Design review of a minibinder against acyl carrier protein

Target, acyl carrier protein from Gammaproteobacteria: MSQLRVSEDSITQFVLEKLAIRTAIPLKDLTEDTLFSDIGVDSLKAVLICGYLEDEYELEIDPSLMFKHQSAKQVAKALIELMQGDGK

Starting 70-residue binder: SLRELFEEQKRELREIRLLALEKGNPEVAERAAETIDYVEEIYYGASPRLAEFGLDQAAKLIEEMREALQ

The site was a largely helical patch on the target, with nonpolar Leu44, Val47, Leu48, Cys50, Pro63 and Phe67 bordered by charged Arg22, Asp42, Lys45, Glu54 and Glu60. The starting binder met it with helix 2, helix 3 and the loop between them. All structures and outcomes here were computed, and none was confirmed by experiment. Mutations were made in the binder, each trial building on the best design so far, called the current lead.

1. Predicted affinity for the target after A46L/L50M improved greatly, and the variant became the current lead. In the binder's loop, Ala46 had made no steady contact, whereas leucine reached target Val47, Leu48 and Gly51. On helix 3, Met50 kept the old leucine's partners and added target Gly51. Covering more nonpolar surface probably outweighed the lost hydrogen bond from binder Ser47 to target Glu54, though neither mutation was tested alone.

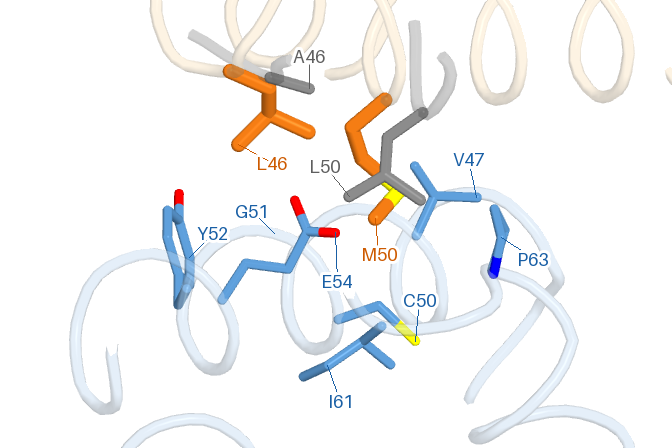
L50M and A46L near target Val47, Cys50, Gly51 and Pro63, with old side chains gray, new ones orange and target residues blue. Here and below, any dashes link polar atoms that lie close in one sampled model; some don't hold up in repeat predictions, and the text doesn't count them.

2. E41Q/L46F/R49M/F53W is worth a look, because it severely impaired predicted binding. Binder Gln41 on helix 2 lost the salt bridge to target Arg22, and Met49 on helix 3 lost both a salt bridge to target Glu54 and a backbone hydrogen bond to target Ile61. Phe46 shifted from target Val47 toward Tyr52, while Trp53 kept the same partners. Removing two charge pairs was a plausible cause, although the bulkier rings may have contributed.

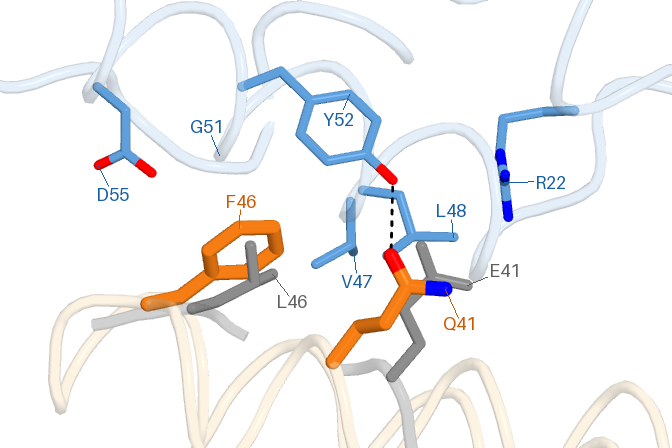
L46F and E41Q beside target Arg22, Val47, Leu48 and Tyr52.

3. Regarding the target, the F53V/L61S variant was predicted to be a worse binder than the current lead. Binder Phe53 had spanned target Val47, Pro63 and Phe67, but valine reached only Pro63. Ser61 merely grazed target Leu44, where leucine had rested. Both helix 3 side chains were apparently too short to cover these nonpolar residues.

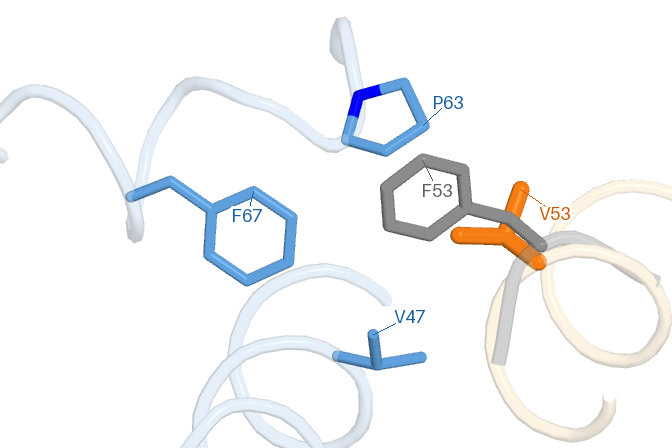
F53V facing target Val47, Pro63 and Phe67.

4. Modelled affinity after E8R/Y38N/M50L improved, and all three mutations were carried forward. On helix 2, Asn38 hydrogen-bonded to target Arg22 and stayed against Leu44 and Leu48, but gave up the tyrosine's contact with target Lys45. That lysine now paired with binder Glu34, a possible source of the gain, although Glu34 also came near the like charge of target Asp42. Restored Leu50 touched less of the target than methionine had, and Arg8 on helix 1 made no steady contact.

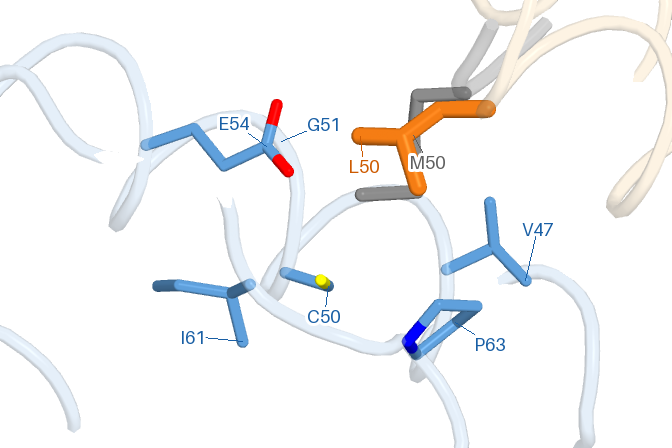
M50L among target Val47, Cys50, Glu54 and Pro63.

5. L46A/F53A/Q57R/L61Q deserves a look, because it sharply weakened computed binding. Binder Ala46 let go of target Val47 and Leu48, Ala53 only brushed target Pro63, and Arg57 on helix 3 lost the glutamine's contact with target Phe67. Gln61 added a hydrogen bond to target Asp42, which seemingly could not repay so much lost nonpolar packing.

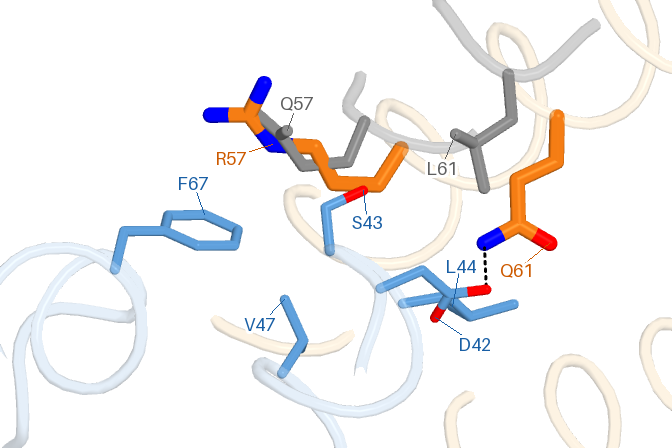
Q57R and L61Q near target Asp42, Ser43, Leu44 and Phe67.

6. The F53M/A58P variant was predicted to be a far worse binder than the current lead. Binder Phe53 had covered target Val47, Pro63 and Phe67, and Ala58 had touched target Leu44. The variant could not be placed reliably, so its contacts were unknown. Proline interrupts helical hydrogen bonding and may have distorted helix 3, but the aromatic ring was lost at the same time.

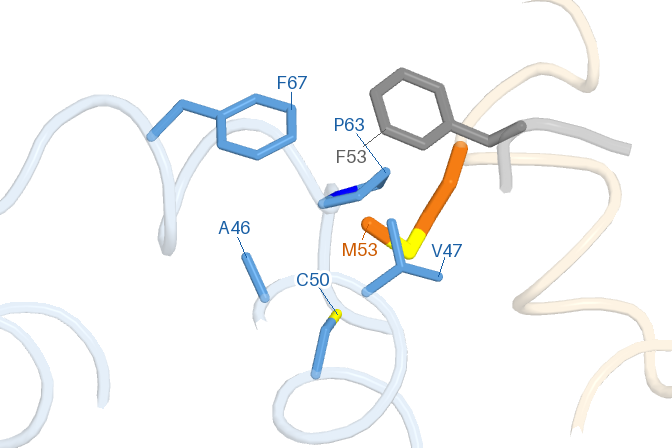
F53M laid onto the earlier design's pose, near target Val47, Pro63 and Phe67.

7. Expected affinity after E34D/L46A/L50E fell steeply. Binder Asp34 preserved the salt bridge to target Lys45, but Ala46 again left target Val47 and Leu48. Glu50 replaced packing against target Cys50, Glu54 and Pro63 with a negative charge beside Glu54, and binder Arg49 lost its bridges to target Glu54 and Glu60. Repulsion and lost packing probably both mattered.

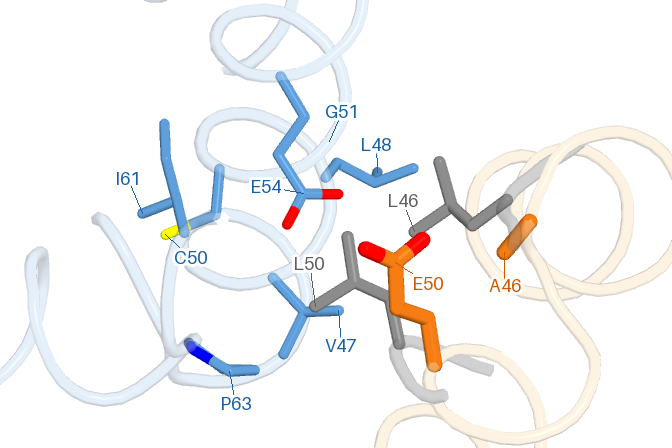
L50E and L46A beside target Val47, Leu48, Cys50 and Glu54.

8. L5Q/S47P is worth a look, because it left predicted binding about where it was. Position 5 on helix 1 had no steady target contact before or after, and loop position 47 only skimmed target Glu54 as either serine or proline. Both seemed peripheral, and neither mutation was kept.

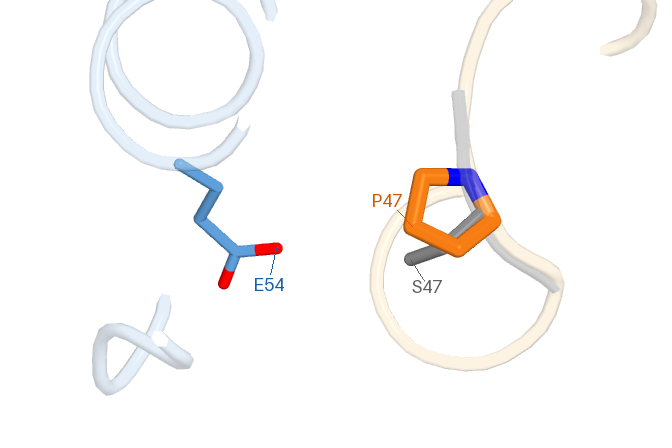
S47P next to target Glu54.

9. Regarding the target, L50F/F53Y/Q57N was modelled as a much worse binder than the current lead. Binder Phe50 added target Gly51 and Tyr53 added target Ser64 to their existing partners. However, the shorter Asn57 no longer reached target Phe67, and binder Leu46 came off target Val47. The larger side chains may have disturbed the fit of their neighbours.

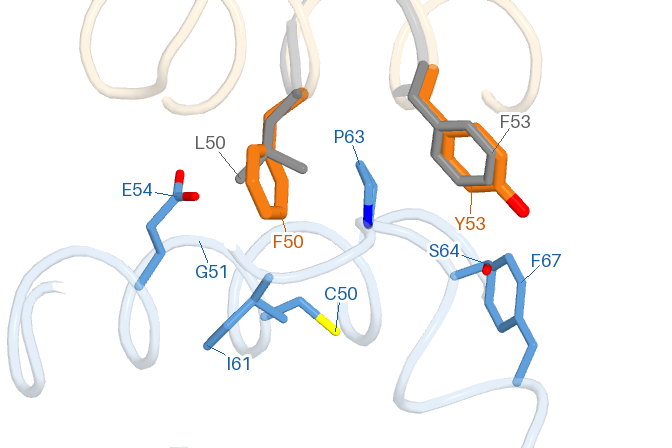
L50F and F53Y against target Cys50, Gly51, Pro63, Ser64 and Phe67.

10. Predicted affinity after E12Q/Q57F was reduced. Position 12 on helix 1 stayed out of the interface. Binder Phe57 kept target Ser43 and Phe67 and gained Val47, but binder Phe53 lost that same valine. The new ring may therefore have competed for surface that was already covered.

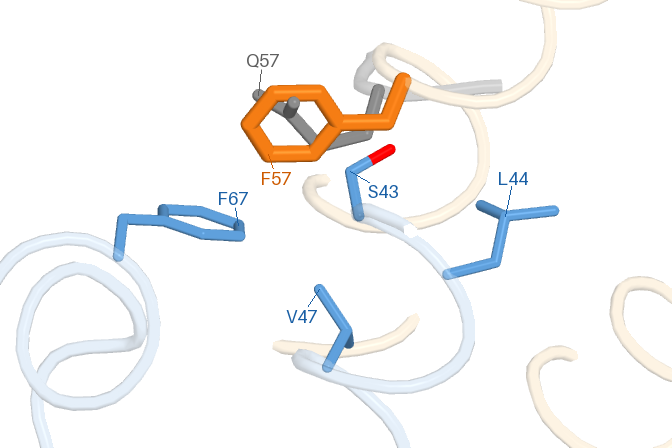
Q57F near target Ser43, Val47 and Phe67.

11. N38L/I42V merits a look, because it hardly moved computed binding. Binder Leu38 lay against target Leu44 and Lys45 without the hydrogen bond to Arg22. Also on helix 2, Val42 retained target Leu48 but lost Leu44 and Val47. The contacts did not explain why these losses cost so little, and the current lead stood.

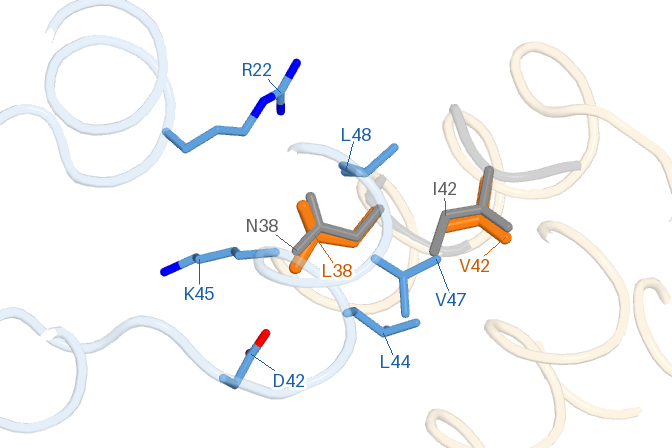
N38L and I42V beside target Arg22, Leu44, Lys45 and Leu48.

12. The N38E/V39I/R49Y/G54A variant was expected to be a far worse binder than the current lead. Binder Glu38 exchanged the hydrogen bond to target Arg22 for a salt bridge to Lys45, but sat near the negative target Asp42. Tyr49 rested on target Pro63, forfeiting the arginine's links to Glu54, Glu60 and Ile61. Binder Ile39 still only grazed target Leu44, and Ala54 settled against target Val47. Poorer charge matching was a plausible explanation.

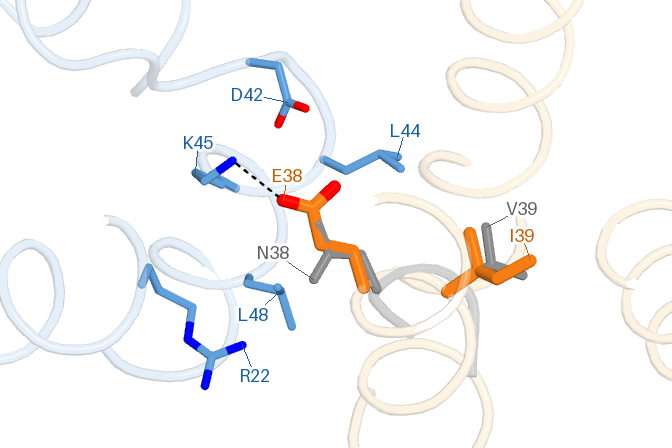
N38E and V39I near target Arg22, Asp42, Leu44 and Lys45.

13. Modelled affinity after N38K/F53L/L61H declined. Binder Lys38 paired with target Asp42 but approached the positive target Lys45, which lost its bridge to binder Glu34. With opposite target charges so close together, either charge at position 38 appeared to bring some repulsion. Binder Leu53 also lost target Val47 and Phe67, while His61 gained a hydrogen bond to target Ser43.

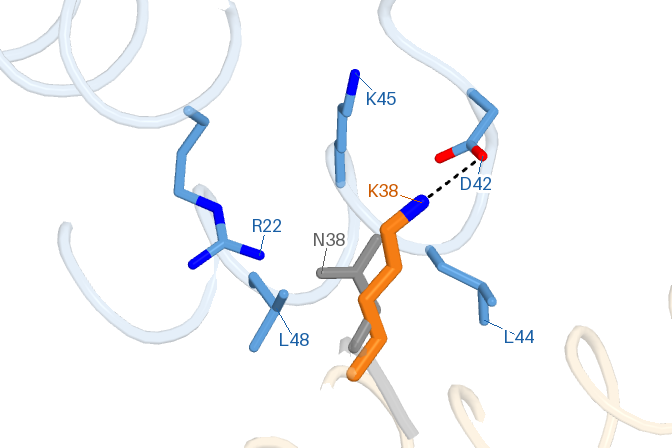
N38K among target Arg22, Asp42, Leu44 and Lys45.

14. E4A/R31H/T35S/G45E is worth a look, because it improved predicted binding and became the current lead. On helix 2, Arg31 had by then no steady contact, whereas histidine hydrogen-bonded to target Asp42. Binder Ser35 lightly touched target Asp42 and Leu44, and positions 4 and 45 remained unengaged. The new bond may have helped, but it was not isolated, and binder Arg49 lost its bridge to target Glu60.

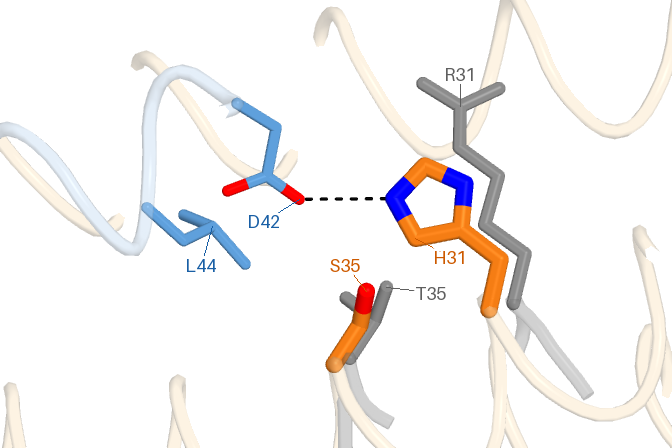
T35S and R31H beside target Asp42 and Leu44.

15. Regarding the target, V39I/A58I was computed to be a much worse binder than the current lead. Binder Ile39 remained marginal to target Leu44, while Ile58 pressed against that leucine, which alanine had only brushed. The contacts did not account for the drop; crowding between the binder's helices was one possibility.

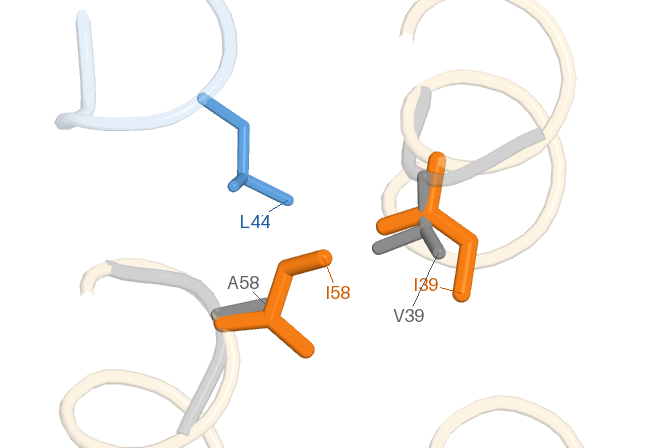
A58I and V39I around target Leu44.

16. Predicted affinity after H31N/E41L was essentially unchanged, and the current lead stayed. Binder Asn31 lost the hydrogen bond to target Asp42. Leu41 kept target Leu48 but lost the salt bridge to Arg22 and the hydrogen bond to Tyr52. These polar contacts seemed dispensable, or were offset as binder Leu46 and Ala58 regained packing, which cautioned against crediting His31 alone in trial 14.

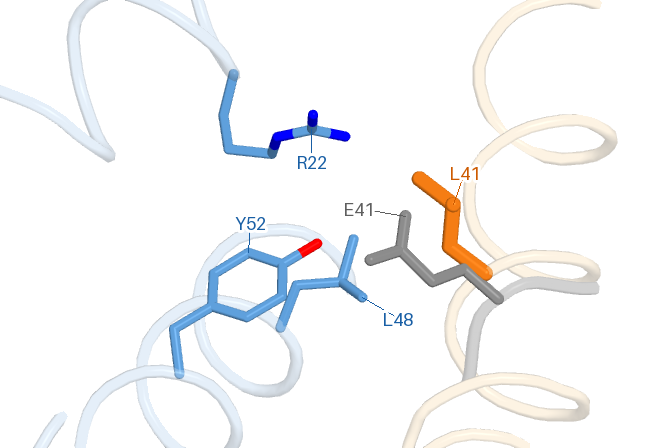
E41L facing target Arg22, Leu48 and Tyr52.

17. E34Q/E41T/F53R deserves a look, because it impaired modelled binding. Binder Gln34 reduced the salt bridge with target Lys45 to a hydrogen bond, and Thr41 kept only target Leu48. Arg53 paired with target Asp62 but left Val47 and Phe67. Since position 41 had shed its polar contacts without net cost in trial 16, the other two mutations were the likelier causes.

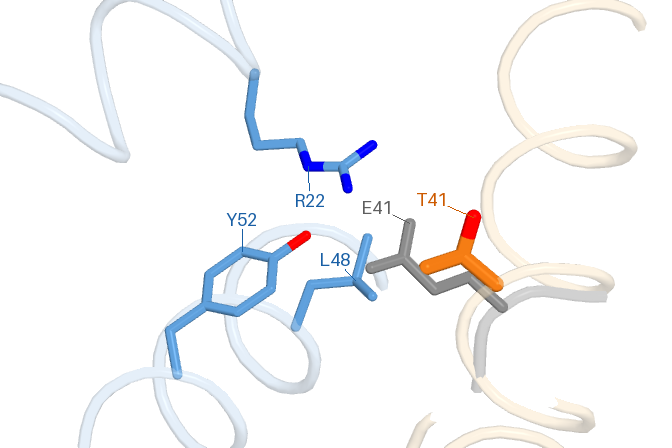
E41T near target Arg22, Leu48 and Tyr52.

The best design came from trial 14 and was predicted to bind far better than the start, with a confidently modelled interface. It carried E4A/E8R/R31H/T35S/Y38N/G45E/A46L.

Final sequence: SLRALFERQKRELREIRLLALEKGNPEVAEHAAESIDNVEEIYYELSPRLAEFGLDQAAKLIEEMREALQ

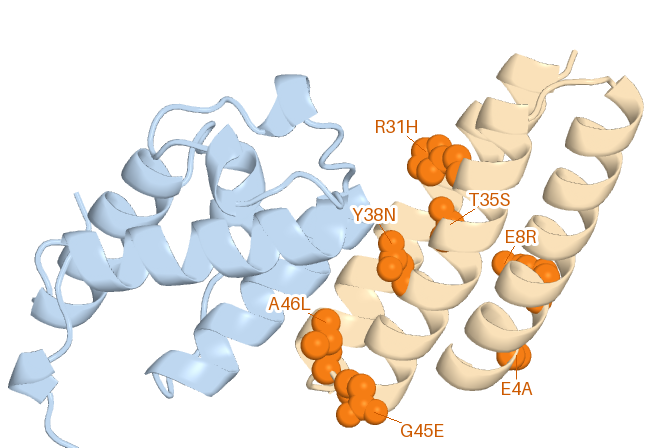
The whole final complex, with the target pale blue, the binder pale orange and side chains that differ from the start as orange spheres.

The predictions favored a binder that covered the target's nonpolar patch with well-sized side chains: Leu46 on target Val47 and Leu48, Leu50 on target Cys50 and Pro63, Phe53 across target Val47, Pro63 and Phe67, and Leu61 on target Leu44. Every variant that replaced Phe53 fared worse, though always alongside other mutations. Around this core they favored Glu34 paired with target Lys45, Arg49 engaging target Glu54 and the Ile61 backbone, Gln57 against target Ser43 and Phe67, and a neutral residue at binder position 38. Binder positions 31, 41, 42 and 47 appeared more tolerant. With the caveat that mutations came in groups, the predictions argued against alanine at binder position 46, either charge at 38, an acid at 50, proline or isoleucine at 58, and extra aromatic bulk at 46, 50, 53 or 57.